Interviewer: The target is a phage ABA sandwich domain-containing protein from Sinorhizobium: MLISDLIEEIEALKRANRDVDVKIALTVGWQRKVELENQREGSRNVVWYWQGEATGKLPPFTASVDAALQLLGAVCGRFVGGISWVGDKDEKLATVSIVGHKYCHASTPALALCATALRIKQSHLNDD

The starting minibinder is: MPKKFKLLIFMSGDFESEEEKQELEKKMREAAEKAETLQEALELAIEEAEKAGKPGIFYLRLF

This is the structural model for those sequences.
Amino acid sequence: MLISDLIEEIEALKRANRDVDVKIALTVGWQRKVELENQREGSRNVVWYWQGEATGKLPPFTASVDAALQLLGAVCGRFVGGISWVGDKDEKLATVSIVGHKYCHASTPALALCATALRIKQSHLNDD
Amino acid sequence: MPKKFKLLIFMSGDFESEEEKQELEKKMREAAEKAETLQEALELAIEEAEKAGKPGIFYLRLF
């Protein structure tokens, strides 16, 4: 799966999407493990890890600016920038500007941050 | 718990006066201060702007 395809998917979303959260996580290096929750019933539980540390449930990157900032921090470390939002009934647009990176636009602030994080990840993979 | 962000609220668009703009910005800021998360703060601020019928721009600064 190409990061550019995922970025386009995020930029086209109108609202949060949990399946996209999973795609983002796997793309940036989060790991998913299945653990037995209850031996008597054999039920299974999914636990997510970031660099060997359990985070439990996957953060809701596309639904929460707080989670999206966690994602951006995981990809980029320290950063400086801002978010703008224009809220009209028929046109909603969030724009993220991070110093040193191209602008990203999406329907919500969280989605724009997710796209920004993936563009930064993509740039790191293309680094010479 | 230390705060790791600032939510700076600046509106743009057609206002009758600078006082009207600043009063809305104050209402948005006061609403956002009630929030426990940044997502909630943004939602509460946007709700105030929508009640006033004002499309707007706000700026979130991280550092």

Designer: All structures and effects on binding here are computed estimates, untested by experiment.

Interviewer: The first candidate changes the binder's Phe58 to Tyr and Leu62 to Ile. What do those residues touch?

Designer: Both sit in the second strand, Phe58 against the target's Trp85 and Leu62 against its Leu69 and Phe79. Predicted binding is essentially unchanged, so the starting design remains the current lead. The replacements keep those contacts and add backbone hydrogen bonds to the target's Trp85 and Gly81, and Ile62 reaches its Ile83, without evident benefit.

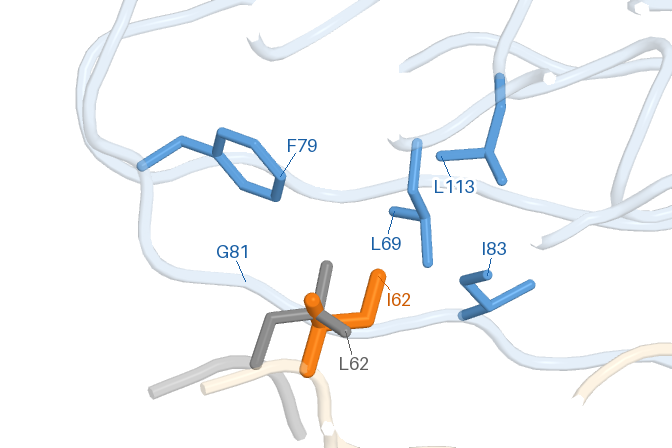
Leu62 to Ile near the target's Leu69, Phe79, Gly81 and Ile83, with the old side chain gray, the new one orange and target residues blue. Dashes in these pictures mark polar contacts in a single prediction; the text follows the consensus of the predictions, so the two can differ.

Interviewer: What about Leu8 to Glu, Ile46 to Glu and Ile57 to Lys?

Designer: Leu8, in the first strand, has no lasting target contact. Ile46, in the second helix, meets the target's Trp85, and Ile57, in the second strand, its Ser84 and Val86. The trio is predicted to improve binding and becomes the current lead. Glu46 hydrogen-bonds to Trp85, Lys57 only grazes it, and Glu8 makes no steady contact. A polar partner may suit the tryptophan's ring NH, though no mutation can be credited alone.

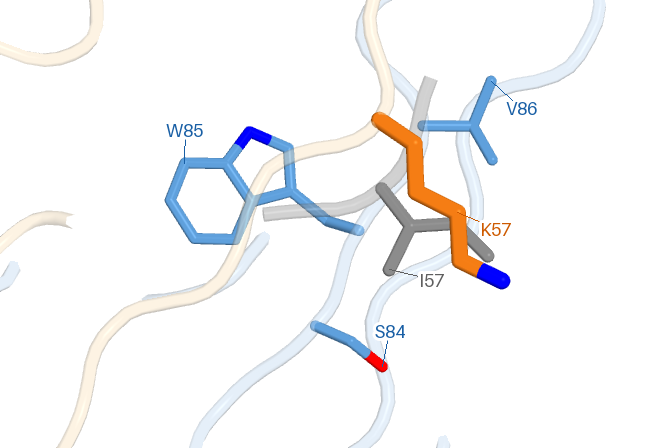
Ile57 to Lys beside the target's Ser84, Trp85 and Val86.

Interviewer: And Leu42 to Met with Tyr59 to His?

Designer: Leu42, in the second helix, rests against the target's Val65 and Trp85, while Tyr59 lies along its Gly82, Ile83 and Ser84. This candidate is expected to be a stronger binder, and both mutations carry forward. Met42 also reaches the target's Pro109, and His59 hydrogen-bonds to Ser84. Flexible hydrophobic reach, a matched polar group or both could account for the gain.

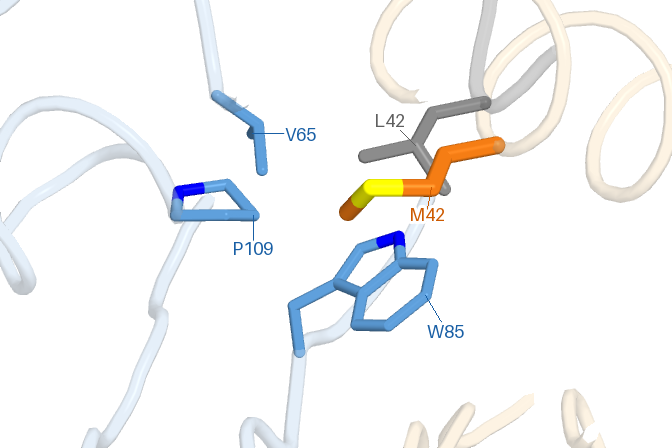
Leu42 to Met with the target's Val65, Trp85 and Pro109.

Interviewer: How do Leu7 to Ile, Gln39 to Glu and Phe58 to Tyr fare together?

Designer: Leu7, in the first strand, lacks a steady target contact. Gln39, in the second helix, hydrogen-bonds with the target's Val65 and Asp66, and Phe58 now touches its Trp85 and Gly87. The set is computed to be highly unfavorable and is dropped. Ile7 and Tyr58 behave like their predecessors, but Glu39 trades the Val65 bond for the target's Ser64 and puts negative charge near Asp66. Repulsion is a plausible cause.

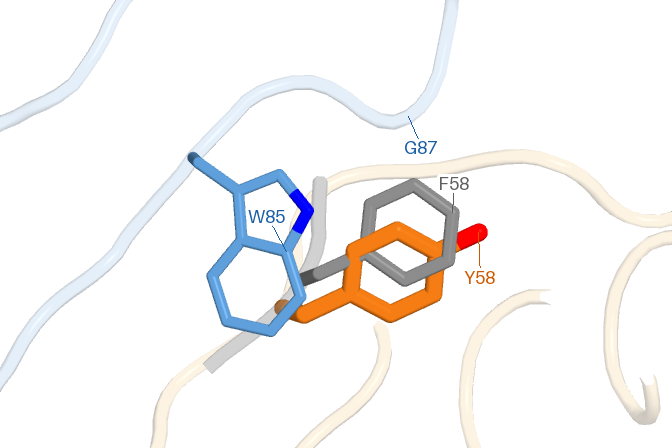
Phe58 to Tyr beside the target's Trp85 and Gly87.

Interviewer: Suppose we take Gln39 to Lys and Leu62 to Ser.

Designer: Gln39 has its bonds to Val65 and Asp66. Leu62 now covers the target's Leu69, Phe79 and Gly81 through Ile83, with a backbone bond to Gly81. The candidate is far inferior by the score, so the current lead stands. No reliable bound arrangement emerges. Serine may be too small and polar for that hydrophobic patch, but lysine could also be responsible.

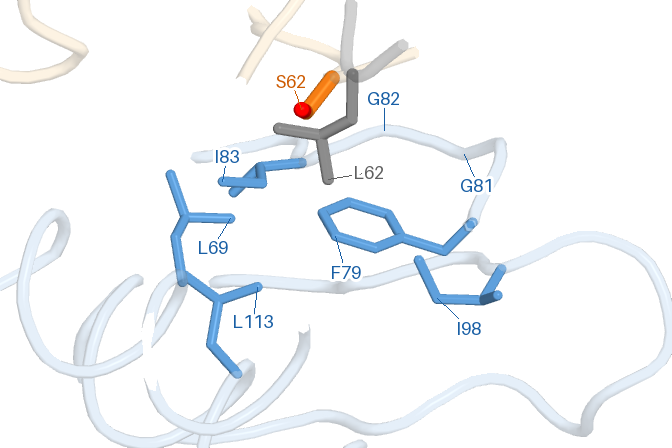
Leu62 to Ser among the target's Leu69, Phe79, Gly81 and Ile83.

Interviewer: What happens with Gln39 to Arg and Phe58 to Asp?

Designer: These replace the helix's partner for Val65 and Asp66 and the ring against Trp85 and Gly87. They are predicted to impair binding severely and are discarded. The binder's placement is again uncertain, so I can only infer that losing the amide, the aromatic surface or both is costly.

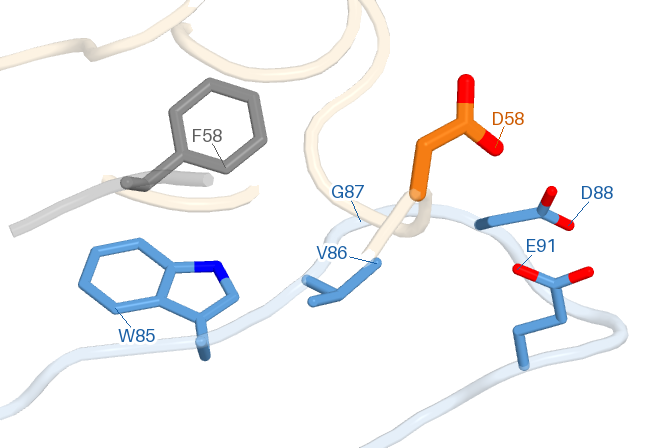
Phe58 to Asp, overlaid on the earlier design's pose, near the target's Trp85, Val86 and Gly87.

Interviewer: What about Leu60 to Phe alone?

Designer: Leu60, in the second strand, pairs its backbone with the target's Ile83 and leans on Trp85. The variant is expected to be a weaker binder, so leucine stays. Phe60 keeps both interactions, leaving the loss unexplained by contacts.

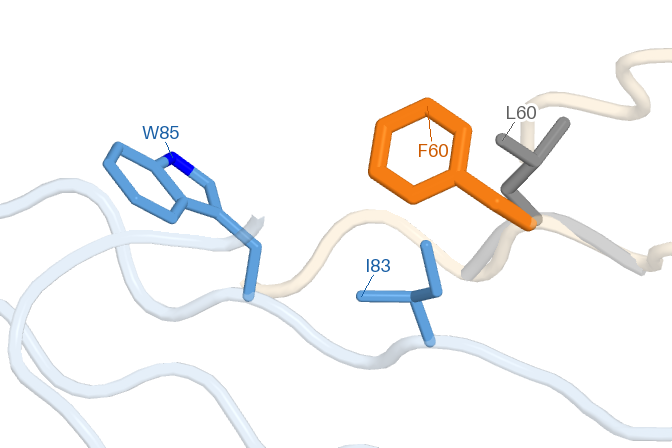
Leu60 to Phe next to the target's Ile83 and Trp85.

Interviewer: And Leu62 to Val?

Designer: Leu62 spans the target's patch from Leu69 and Phe79 to Ile83. Shortening it is computed to be unfavorable, and it is retained. Val62 loses the target's Gly82, and the binder's Glu46 and Leu60 stop nestling against Trp85. The fit may be looser, despite a new salt bridge from the binder's Glu50 to the target's Lys89.

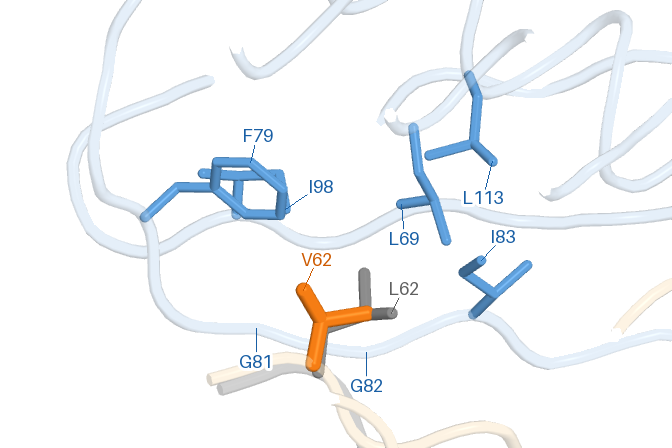
Leu62 to Val amid the target's Leu69, Phe79, Gly82 and Ile83.

Interviewer: How about Gln39 to Met with Leu60 to Arg?

Designer: Gln39 bonds to Val65 and Asp66, while Leu60 meets Ile83 and Trp85. This pair is expected to make a much weaker binder and is rejected. No dependable complex is predicted. Methionine lacks the amide's hydrogen bonding, and arginine brings charge to a hydrophobic spot; either might matter.

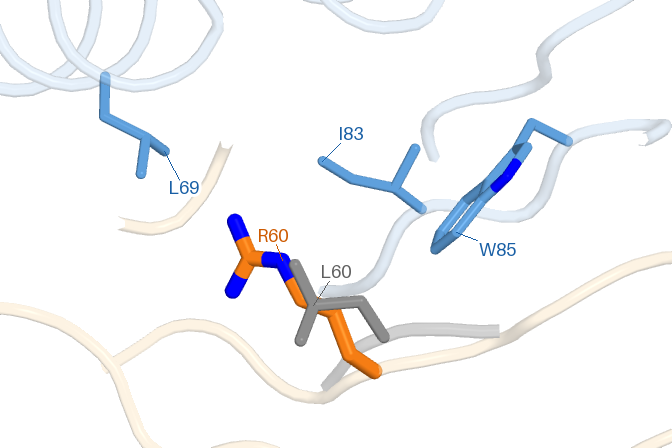
Leu60 to Arg near the target's Leu69, Ile83 and Trp85.

Interviewer: What does Leu62 to Tyr do?

Designer: It replaces the same leucine over Leu69, Phe79 and Gly81 through Ile83. The result is inferior by the score, leaving the current lead in place. Tyr62 preserves those contacts and the Glu50 salt bridge reappears, so the contacts offer no explanation.

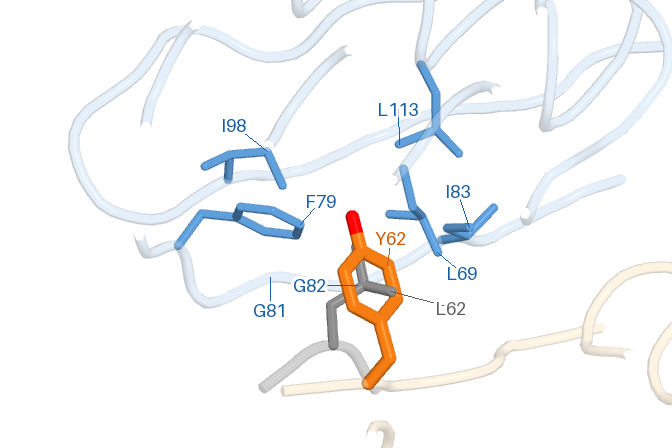
Leu62 to Tyr with the target's Leu69, Phe79, Gly81 and Ile83.

Interviewer: And Phe58 to Trp?

Designer: Phe58 bonds to Trp85 through its backbone and touches both that residue and Gly87. The swap is predicted to impair binding and is not kept. Trp58 loses Gly87, while the binder's Leu60 shifts its side-chain contact from Trp85 to Ile83. The bulkier ring may disturb the local fit.

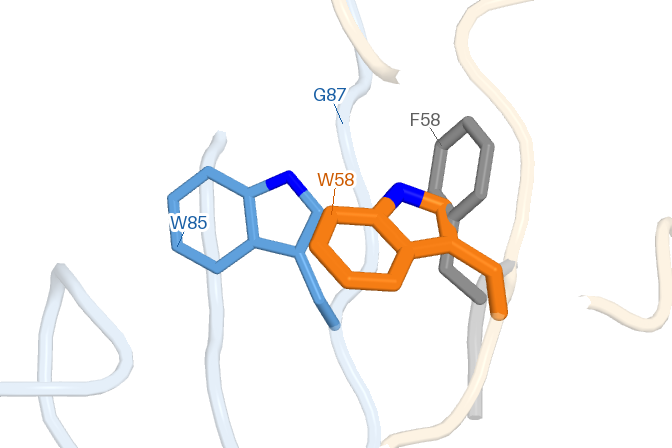
Phe58 to Trp beside the target's Trp85 and Gly87.

Interviewer: What about Glu46 to Gln?

Designer: Glu46 hydrogen-bonds to the target's Trp85 and lies against it. The mutation is computed to be favorable, giving a new current lead. Gln46 keeps that bond and adds one to the target's Gly87 backbone. An amide can donate as well as accept hydrogen bonds, which probably helps, as may removing the charge.

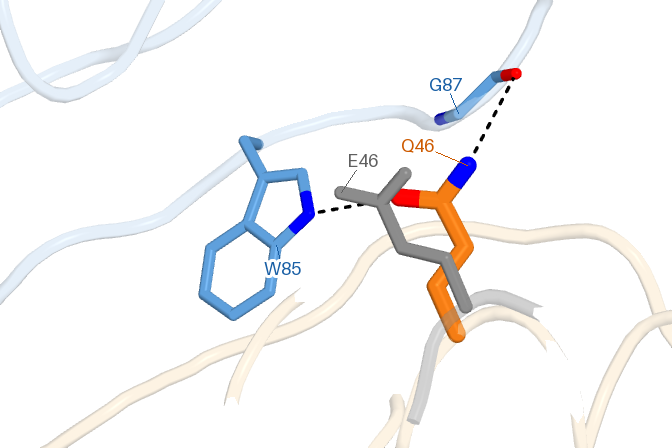
Glu46 to Gln with the target's Trp85 and Gly87.

Interviewer: How do Phe5 to Tyr and Leu7 to Ile compare?

Designer: Neither Phe5, in the N-terminal loop, nor Leu7 touches the target consistently. The candidate is superior by the score, and both mutations are adopted. Tyr5 settles against the target's Leu69 and Phe79, while the binder's Leu62 gives up some contact and Ile7 gains none. Recruiting the loop may help, although tyrosine's effect isn't isolated.

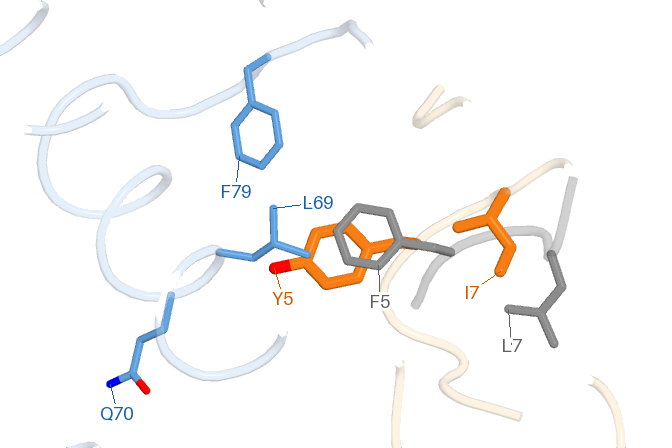
Phe5 to Tyr and Leu7 to Ile, with the target's Leu69, Gln70 and Phe79.

Interviewer: And Lys4 to Asp with Phe58 to Tyr?

Designer: Lys4, in that loop, has no stable partner, and Phe58 lies along the target's Trp85, Val86 and Gly87. Together the mutations are predicted to improve binding, so they join the current lead. Asp4's backbone hydrogen-bonds to the target's Arg78. Tyr5 moves from Leu69 to Arg78 and bonds to Phe79's backbone, while Tyr58 keeps the old contacts. Better loop anchoring is plausible, perhaps aided by removing positive charge near arginine.

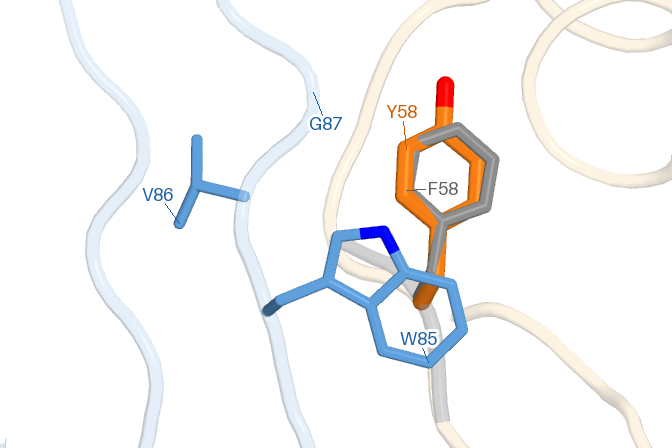
Phe58 to Tyr along the target's Trp85, Val86 and Gly87.

Interviewer: What happens with Met42 to Val?

Designer: Met42 bridges the target's Val65, Ile83, Trp85 and Pro109. This variant is expected to be a far weaker binder, so methionine remains. Val42 merely brushes Val65 and Pro109, and the binder's loop loses its bonds to Arg78 and Phe79. Valine is probably too short to fill the space.

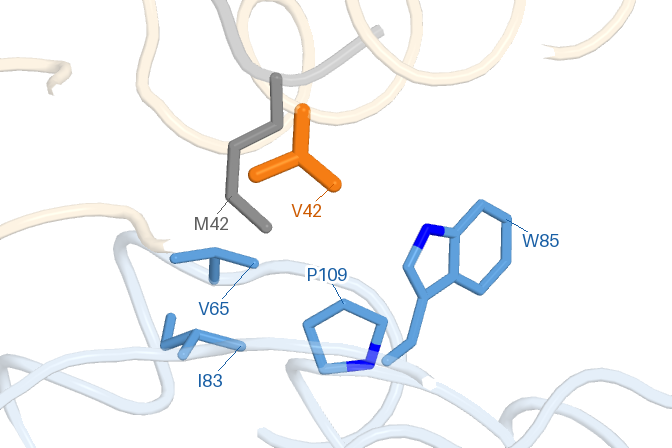
Met42 to Val among the target's Val65, Ile83, Trp85 and Pro109.

Interviewer: And Met1 to Lys with His59 to Ile?

Designer: Met1, at the binder's tip, skims the target's Asp66, and His59 hydrogen-bonds to its Ser84. The pair is computed to be strongly unfavorable and is set aside. Lys1 finds no steady partner, Ile59 makes only faint contact, and the loop's bonds again disappear. Losing the Ser84 bond may contribute, but the mutations cannot be separated.

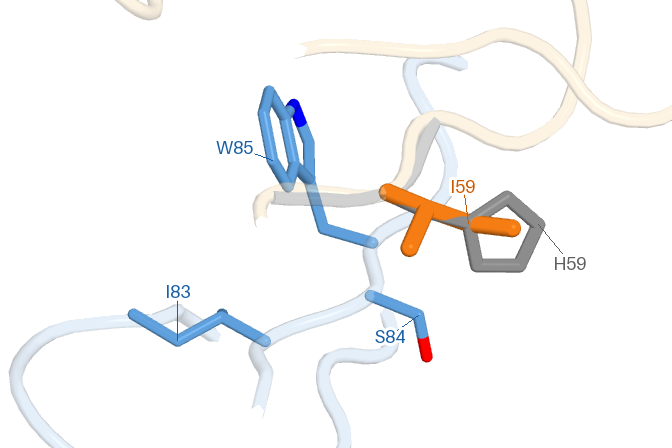
His59 to Ile near the target's Ile83, Ser84 and Trp85.

Interviewer: Which design comes out best overall?

Designer: The one completed by Lys4 to Asp and Phe58 to Tyr. It has a confidently modeled interface and is predicted to bind far better than the start: MPKDYKIEIFMSGDFESEEEKQELEKKMREAAEKAETLQEAMELAQEEAEKAGKPGKYHLRLF

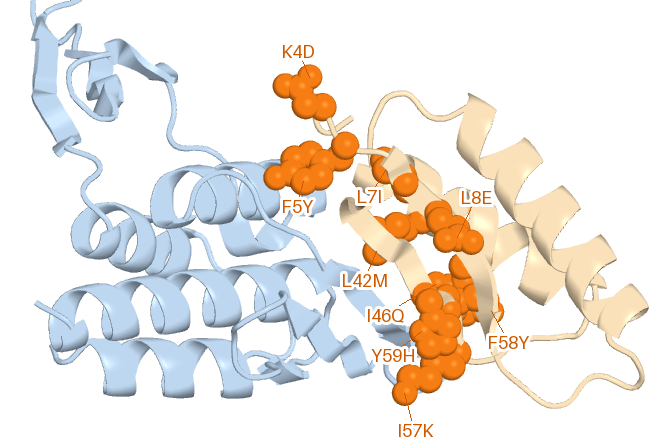
The whole final complex, with the target pale blue, the binder pale orange and side chains that differ from the start as orange spheres.

Interviewer: What does this target want from a binder?

Designer: The predictions favor a strand pairing with the target's backbone from Gly81 to Gly87. On it they prefer Phe or Tyr at binder position 58 and leucines at 60 and 62, with His59 as a partner for the target's Ser84. In the helix, they favor Leu38 and Gln39 at the target's Val65 and Asp66, a long hydrophobic side chain at 42, and a neutral amide at 46 beside Trp85. Asp4 and Tyr5 appear to anchor the loop at the target's Arg78 and Phe79.

They disfavor shortening 42 or 62 to valine and adding bulk with Trp58, Phe60 or Tyr62. Replacing Gln39, putting charge at 58 or 60, and removing His59 also look risky, though each is seen only alongside other mutations.